# Antibody mutations against a PepSY domain

The target is a PepSY domain-containing protein from Rhodobacterales.

Target sequence: MTRAIALIAAVLAGPALADDDCFVPMADWHPRAAVAEMAQDQGWTVRRIKIDDGCYEIKGRDQTGRRVEVKLHPGTLEVIEIEYDEEDDDD

Starting antibody Fv, numbered sequentially along each chain: VH: QVQLVQSGSELKKPGASVKVSCKASGYTFPEGSINWVRQAPGQGLEWMGWILASGSGTTYAQGFTGRFVFSLDTSVSTAYLQISSLKAEDTAVYYCARRLVIDEGDEVTFEGLGVWGQGTTVTVSS VL: DIQMTQSPSTLSASVGDRVTITCRASQSISDYLAWYQQKPGKAPKLLIYKASSLHSGVPSRFSGSGSGTEFTLTISSLQPDDFATYYCQQDYNLTWTFGQGTKLEIK

Modelled complex:
Amino acid sequence: MTRAIALIAAVLAGPALADDDCFVPMADWHPRAAVAEMAQDQGWTVRRIKIDDGCYEIKGRDQTGRRVEVKLHPGTLEVIEIEYDEEDDDD
Amino acid sequence: QVQLVQSGSELKKPGASVKVSCKASGYTFPEGSINWVRQAPGQGLEWMGWILASGSGTTYAQGFTGRFVFSLDTSVSTAYLQISSLKAEDTAVYYCARRLVIDEGDEVTFEGLGVWGQGTTVTVSS
Amino acid sequence: DIQMTQSPSTLSASVGDRVTITCRASQSISDYLAWYQQKPGKAPKLLIYKASSLHSGVPSRFSGSGSGTEFTLTISSLQPDDFATYYCQQDYNLTWTFGQGTKLEIK
């Protein structure tokens, strides 16, 4: 069990578990412009659109200045995760 | 090579309407937003708002929520500003602009207004 | 709306001078601040974005600094081409605002 878990941990050593949320061939991705438009429709001021672990990640601020981070499925633009952070040690 | 080219100057009477065009070239029009900026004679810059390149949303600055309408024709990559019921105080230069897009491969950032049209002078006088 | 206040409104200077223009936000805007140069009859030109990042093609004598509520634009050695009006602008939220401008004139 521990050696099989260690082999599973070695399989997990890459960011594969962090990547497991999005397994989309690049040919099926929506363009970054569509991501930017989606973010504007949500009322966000987008600062960055990043490809992270096979997903789109948006960083920006909402209308009150609160930081927003969004993980999107690149093939459907469905929201996988939204995080709002009023207490950012960077700010 | 990114360019925004605006329509020519307009001379109008109070009560008329005007439609300023802003044609985009050198990039795909659906990316980002088109911003409109007003500058009255001898005055500073005044952000009027923006329209999404898709046409799916608009934001108007305070004071521009009435007689000012943004629109698009994506088939010709052109944004429009229409001003109805023109008043003398609408005399100004009207600019279109888009955000600077910084593409570093695995990320894109959006900063300031990096591309500007040449401006369209609208003069409203009796 | 976030107010952006520039000072001074007018600045007289000579070629070779170091000049500093300030911009103050009515609330914290982090580093979401841009600077523009405008010459008479011309569209504005982006100089600096993200408070301190120099836009491509802008001479290195231009620099920006600040974050939060107070920002500066500095021209280290004024050139004849630099006589113009300068604007700051916040893009922190969905309703953007410009400062009222600073006219830089030849002394």
């Amino acid at each position: 069990m521990t050696r099989a878990i260690a082999l599973i941990a070695a399989v997990l050593a890459g960011p594969a578990l962090a990547d497991d949320d999005c397994f989309v061939p690049m040919a099926d991705w929506h363009p970054r412009a569509a991501v930017a438009e989606m973010a504007q429709d949500q009322g966000w001021t987008v600062r960055r659109i990043k490809i992270d672990d096979g997903c789109y990640e948006i960083k920006g601020r909402d209308q009150t200045g609160r930081r927003v981070e969004v993980k999107l499925h690149p093939g459907t633009l469905e929201v996988i995760e939204i995080e709002y952070d009023e207490e950012d040690d960077d700010d | 090579q990114v360019q925004l080219v605006q329509s020519g100057s307009e001379l109008k009477k109070p009560g008329a309407s005007v439609k300023v065009s802003c044609k985009a070239s050198g990039y795909t029009f659906p990316e980002g937003s088109i911003n409109w900026v007003r500058q009255a004679p001898g005055q500073g810059l005044e952000w009027m708002g923006w329209i999404l390149a898709s046409g799916s949303g608009t934001t108007y600055a305070q004071g521009f929520t009435g007689r000012f309408v943004f629109s698009l024709d994506t088939s010709v990559s052109t944004a429009y500003l229409q001003i109805s019921s023109l008043k003398a105080e609408d005399t100004a230069v009207y600019y279109c602009a888009r955000r600077l897009v910084i593409d570093e491969g695995d990320e894109v950032t959006f900063e300031g207004l990096g591309v500007w049209g040449q401006g369209t002078t609208v003069t409203v006088s009796s | 709306d976030i107010q952006m206040t520039q000072s001074p409104s007018t600045l007289s200077a000579s070629v070779g001078d170091r000049v500093t223009i300030t911009c103050r936000a009515s609330q914290s805007i982090s580093d979401y601040l841009a600077w523009y140069q405008q010459k008479p009859g011309k569209a504005p030109k982006l100089l600096i974005y993200k408070a301190s990042s120099l836009h491509s093609g802008v001479p290195s004598r231009f620099s920006g600094s600040g974050s939060g509520t107070e920002f500066t634009l500095t021209i280290s050695s004024l050139q004849p081409d630099d006589f113009a009006t300068y604007y700051c602008q916040q893009d922190y939220n969905l309703t953007w605002t410009f400062g009222q401008g600073t006219k830089l004139e030849i002394k």

All structures here are predicted, and every binding outcome is computed from them rather than measured.

## 1. Heavy 54, 108 and 111

Mutating heavy serine 54 to asparagine, valine 108 to isoleucine and glutamate 111 to histidine is predicted to improve binding. In CDR-H2, Ser54 only grazes target Glu37, whereas the longer amide of Asn54 hydrogen-bonds to target Asp41, and the residue also packs against and bonds to target Gln40.

In CDR-H3, Ile108 keeps valine's packing on target Arg32 and its backbone pairing with target Ile49. His111 gives up a salt bridge to target Arg47. This design cannot apportion the credit, but all three mutations enter the running best.

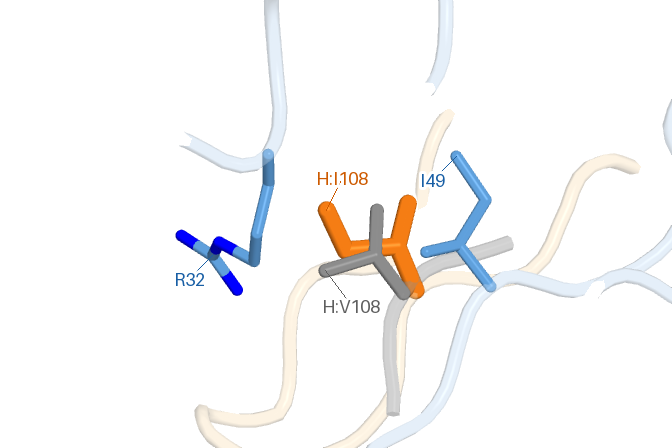
Heavy valine 108 to isoleucine beside target Arg32 and Ile49, with the old side chain gray, the new one orange and the target blue. Dashes in these pictures mark polar contacts in a single prediction; some don't hold up in repeat predictions, and the text doesn't count them.

## 2. Heavy 31

With heavy glutamate 31 changed to alanine, predicted binding is much weaker. Glu31, in CDR-H1, has no lasting contact with the target, and Ala31 merely brushes Ala33 and Glu37 on the target helix. These contacts do not explain the loss. Glu31 stays.

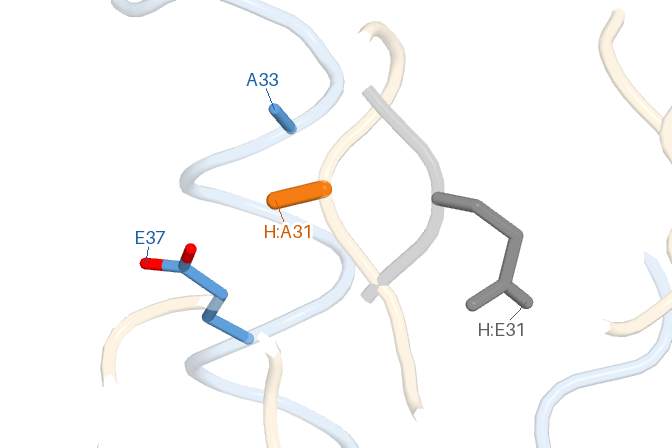
Heavy glutamate 31 to alanine near target Ala33 and Glu37, with the old binder laid onto the new pose.

## 3. Light 91

Light aspartate 91 to lysine is strongly disfavored by the calculation. Asp91, in CDR-L3, forms a salt bridge with target Arg47, while Lys91 finds no stable partner. Replacing an attracting charge with a repelling one is the likely cause, and a new salt bridge from heavy Glu107 to target Arg48 does not compensate. Asp91 is kept.

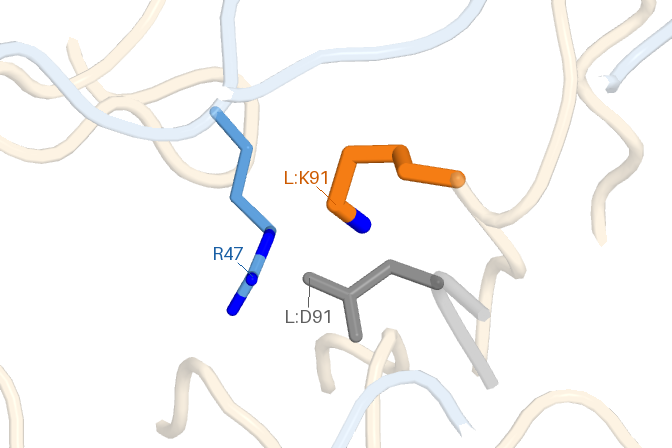
Light aspartate 91 to lysine, with target Arg47.

## 4. Light 91, 92 and 94

Changing light aspartate 91 to glycine, tyrosine 92 to arginine and leucine 94 to glutamine is predicted to impair binding severely. In the running best, Asp91 pairs with target Arg47, Tyr92 hydrogen-bonds to target Arg61 and Glu87, and Leu94 rests on target Gly65.

The variant has no reliable pose, so its contacts are unknown. Removing an acid and adding a base near target arginines plausibly hurts, but no single mutation can be blamed. None is kept.

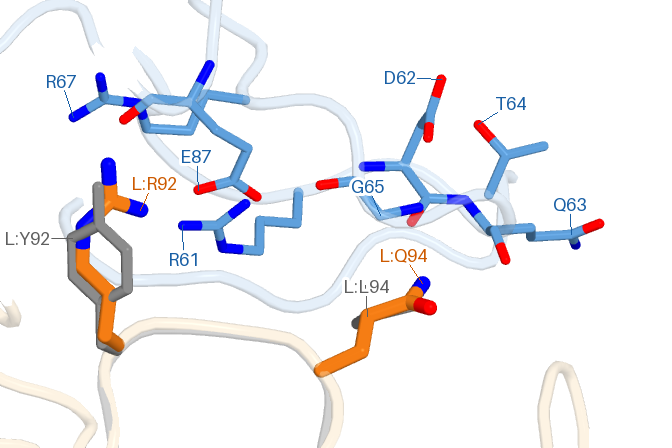
Light leucine 94 to glutamine and tyrosine 92 to arginine near target Arg61, Gly65 and Glu87, with the variant laid onto the earlier pose.

## 5. Heavy 99, light 92 and 94

The calculation strongly disfavors heavy arginine 99 to valine combined with light tyrosine 92 to histidine and leucine 94 to tyrosine. Arg99, in CDR-H3, hydrogen-bonds to the backbone of target Val46, which a valine side chain cannot do. The light mutations also alter the residues meeting target Arg61, Glu87 and Gly65. Again the pose is too uncertain to interpret, and the running best stands.

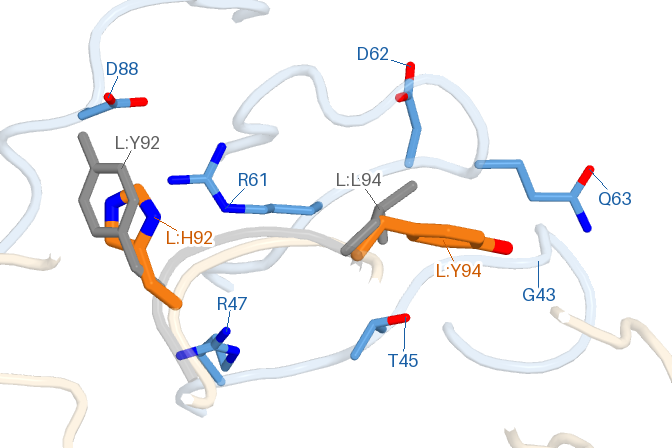
Light leucine 94 to tyrosine and tyrosine 92 to histidine, with target residues including Thr45, Arg47 and Arg61.

## 6. Heavy 33

Predicted binding is stronger when heavy serine 33 becomes asparagine. Ser33, in CDR-H1, makes no persistent target contact, and Asn33 just reaches target Thr45. Meanwhile, heavy Glu107 stops packing on target Lys50. The longer side chain may fill the edge of the interface better, though so faint a contact hardly explains the gain. Asn33 joins the running best.

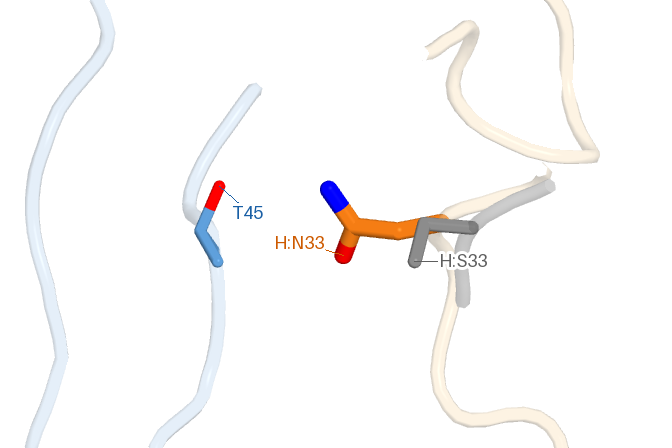
Heavy serine 33 to asparagine, with target Thr45.

## 7. Heavy 99

Heavy arginine 99 to lysine is predicted to impair binding. Lysine keeps the charge but loses the hydrogen bond to the backbone of target Val46, suggesting that arginine's reach and guanidinium geometry matter. Around target Arg47, heavy Phe110 and His111 gain hydrogen bonds while light Asp91 loses its backbone bond. Arg99 remains.

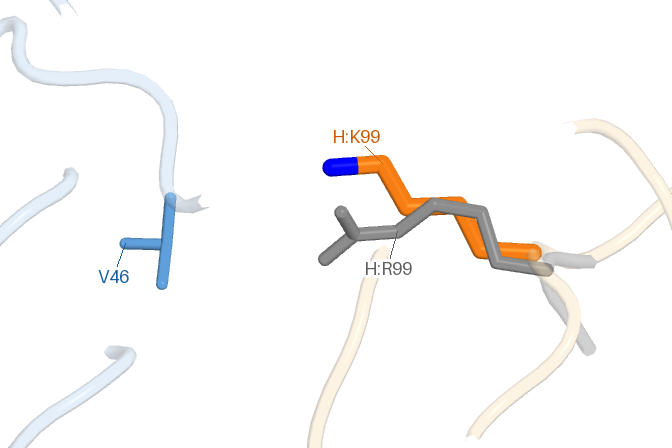
Heavy arginine 99 to lysine near target Val46, with the old binder laid onto the new pose.

## 8. Heavy 54 and 108, light 92

Together, heavy asparagine 54 to tyrosine, heavy isoleucine 108 to methionine and light tyrosine 92 to valine make predicted binding much weaker. The pose shifts. Tyr54 leaves target Gln40 and Asp41 to lie further back along the helix near Glu37, and heavy Phe29 loses its packing on target Arg32, Ala33 and Ala36.

Light Val92 trades bonds to target Arg61 and Glu87 for a backbone bond to target Thr45, while heavy Met108 keeps isoleucine's contacts. The bulky Tyr54 may drive the shift, but it is not tested alone. All three mutations are dropped.

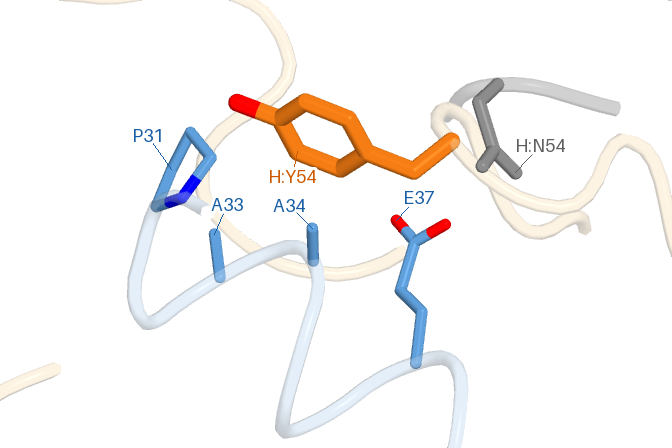
Heavy asparagine 54 to tyrosine near target Ala33 and Glu37, with the old binder laid onto the new pose.

## 9. Heavy 109 and 110, light 94

Heavy threonine 109 to valine and phenylalanine 110 to tyrosine, with light leucine 94 to asparagine, are strongly disfavored by the calculation. Both heavy positions keep their contacts along target Val46 to Arg48. Light Asn94 exchanges leucine's packing on target Arg61, Gln63 and Gly65 for a hydrogen bond to target Thr45.

Heavy Leu52 also leaves target Gly43, and heavy Asn54 loosens on target Gln40. Lost packing in both places may explain the result, which leaves the running best unchanged.

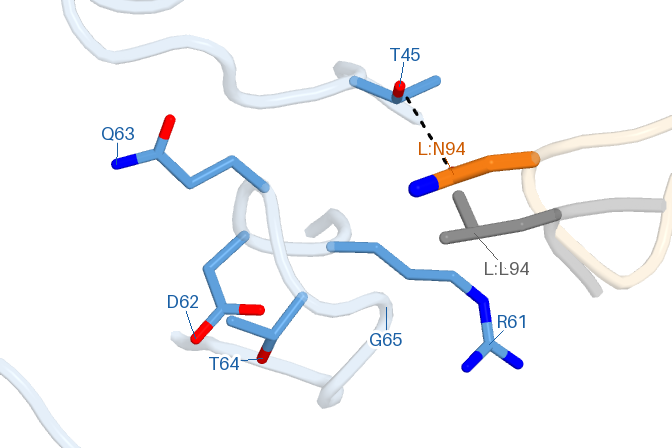
Light leucine 94 to asparagine, with target Thr45 and Arg61 to Gly65.

## 10. Heavy 52

Mutating heavy leucine 52 to threonine gives weaker predicted binding. Leu52, in CDR-H2, packs against target Gly43 in the loop after the helix, whereas Thr52 packs on target Gln40. Glycine leaves backbone exposed, which the longer, nonpolar leucine probably covers better. Heavy Arg99 also comes near the like charge of target Arg47. Leu52 is retained.

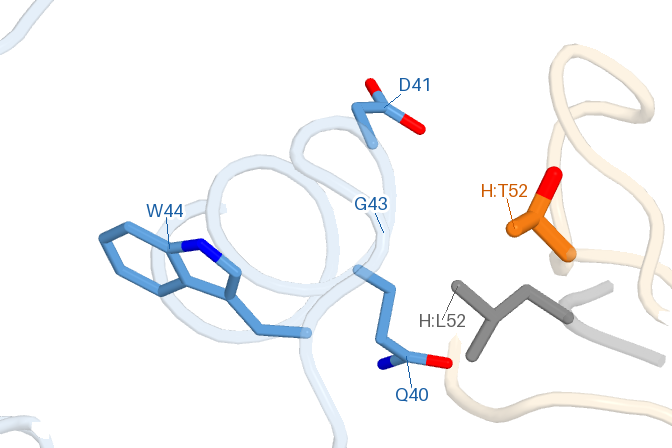
Heavy leucine 52 to threonine, with target Gln40, Asp41, Gly43 and Trp44.

## 11. Heavy 99, 105 and 110

Combining heavy arginine 99 to lysine, glycine 105 to aspartate and phenylalanine 110 to tyrosine is predicted to impair binding greatly. Lys99 again misses the bond to target Val46, and Asp105 loses glycine's backbone bond to target Arg32. Tyr110 keeps its contacts and adds a backbone bond to target Arg47, but heavy Phe29 and Leu52 lose packing.

The loss exceeds that from Lys99 alone, so the other mutations probably contribute. Glycine may allow a loop shape that aspartate resists. None carries forward.

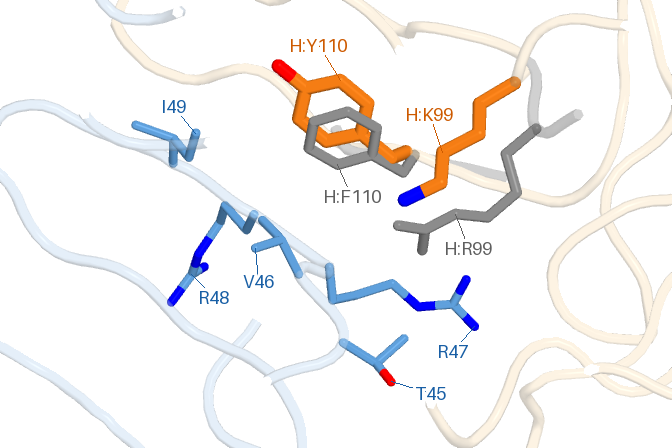
Heavy phenylalanine 110 to tyrosine and arginine 99 to lysine, with target Thr45 to Ile49.

## 12. Light 94

Light leucine 94 to isoleucine leaves predicted binding about the same. Ile94 still packs on target Arg61 and Gly65, though not Gln63, and light Tyr92 and Asn93 gain backbone bonds to target Arg47. A similarly sized aliphatic side chain appears sufficient. The running best keeps leucine.

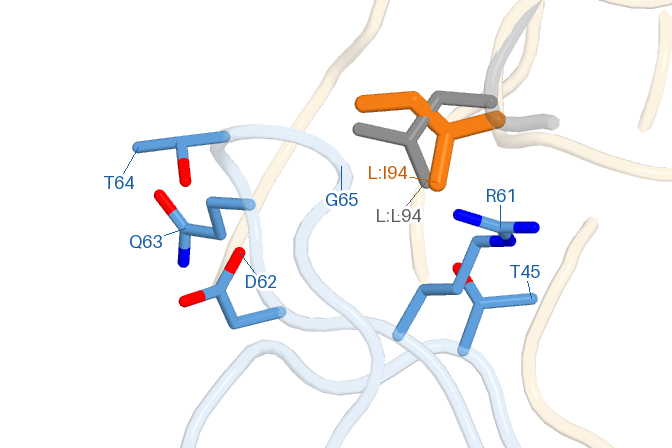
Light leucine 94 to isoleucine, with target Thr45 and Arg61 to Gly65.

## 13. Heavy 33, 56 and 106

The calculation is essentially indifferent to heavy asparagine 33 to threonine, serine 56 to asparagine and aspartate 106 to valine together. Thr33 still skims target Thr45, while Asn56 loses serine's bond to the backbone of target Gln40. Val106 preserves the backbone pairing with target Ile49's strand neighbor Ile51, an interaction that needs no particular side chain.

Gains elsewhere, including heavy Trp50 packing on target Thr45, may offset the losses. These mutations are not adopted.

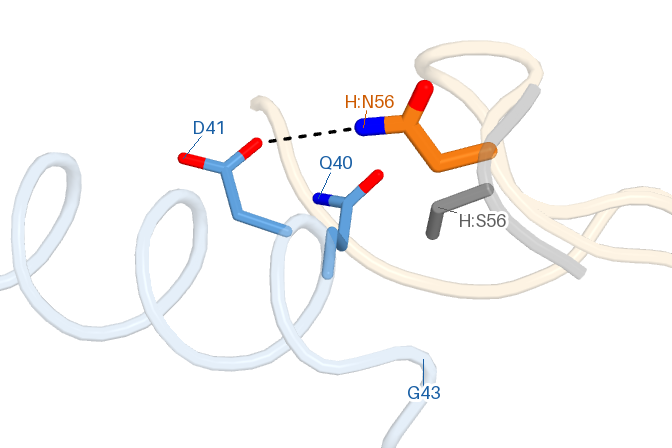
Heavy serine 56 to asparagine, with target Gln40, Asp41 and Gly43.

## 14. Heavy 108

Returning heavy isoleucine 108 to valine makes predicted binding far weaker. Both residues pack on target Arg32 and pair with the backbone of target Ile49. The visible losses lie in CDR-H2, where Leu52 leaves target Gly43 and Asn54 loses packing and a backbone bond to target Gln40.

Isoleucine's extra carbon may help seat the whole antibody. This reversal suggests that Ile108 contributes to the gain in design 1, and it stays.

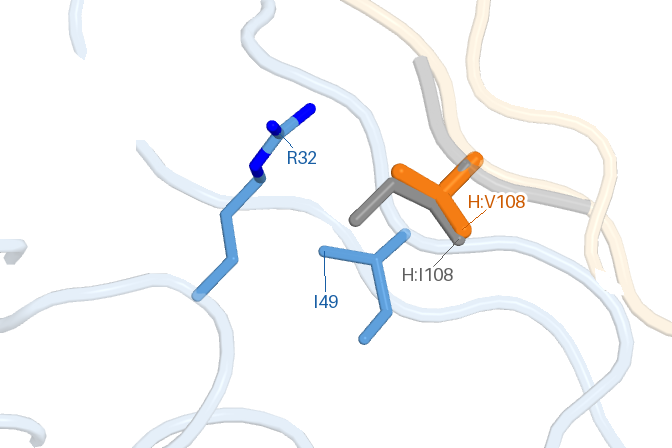
Heavy isoleucine 108 to valine, with target Arg32 and Ile49.

## 15. Light 32

With light tyrosine 32 changed to glutamine, predicted binding is roughly unchanged. Either side chain at this CDR-L1 position packs on target Arg47, so an aromatic ring seems dispensable. Light Asp91 loses its backbone bond to target Arg47 and light Leu94 leaves target Gln63, without evident cost. Tyr32 is kept.

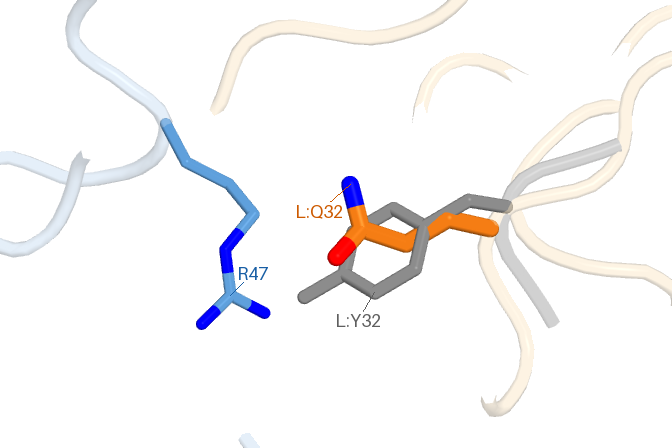
Light tyrosine 32 to glutamine, with target Arg47.

## What the predictions favor

Design 6 is the overall best, with a confidently modelled interface and much stronger predicted binding than the start. It carries heavy Asn33, Asn54, Ile108 and His111.

Its sequence: VH: QVQLVQSGSELKKPGASVKVSCKASGYTFPEGNINWVRQAPGQGLEWMGWILANGSGTTYAQGFTGRFVFSLDTSVSTAYLQISSLKAEDTAVYYCARRLVIDEGDEITFHGLGVWGQGTTVTVSS VL: DIQMTQSPSTLSASVGDRVTITCRASQSISDYLAWYQQKPGKAPKLLIYKASSLHSGVPSRFSGSGSGTEFTLTISSLQPDDFATYYCQQDYNLTWTFGQGTKLEIK

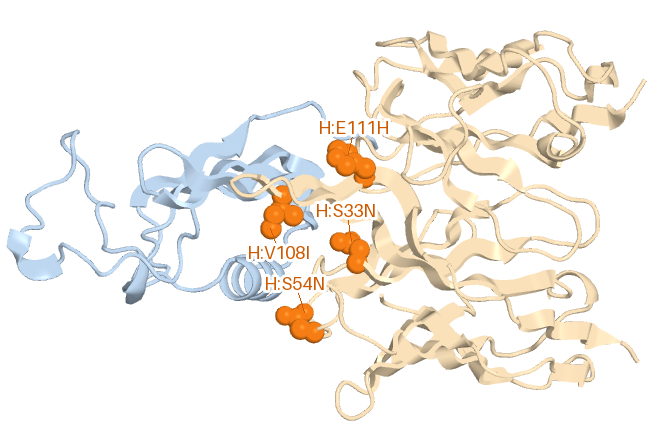
The whole final complex, with the target pale blue, the binder pale orange and side chains that differ from the start as orange spheres.

The predictions favor a CDR-H3 that pairs with the target strand, through backbone bonds from heavy 106, 108 and 110 to target Ile51, Ile49 and Arg47. They prefer isoleucine to valine at heavy 108, and arginine at heavy 99 to reach the backbone of target Val46.

Along the target helix, the best model packs heavy Phe29 against target Arg32, Ala33 and Ala36, and places the small amide of heavy Asn54 at target Gln40 and Asp41. Nonpolar heavy Leu52 covers target Gly43. Acids meet the target's arginines, with heavy Asp103 at Arg32 and light Asp91 at Arg47. Light Tyr92 bonds to target Arg61 and Glu87, and light 94 suits leucine or isoleucine.

The calculation argues against lysine at light 91 or heavy 99, threonine at heavy 52 and alanine at heavy 31. Heavy 33 fares better as asparagine than serine, and light 32 tolerates glutamine. Tyrosine at heavy 54 or 110, aspartate at heavy 105 and polar residues at light 94 appear only in disfavored combinations, so the case against each is less certain.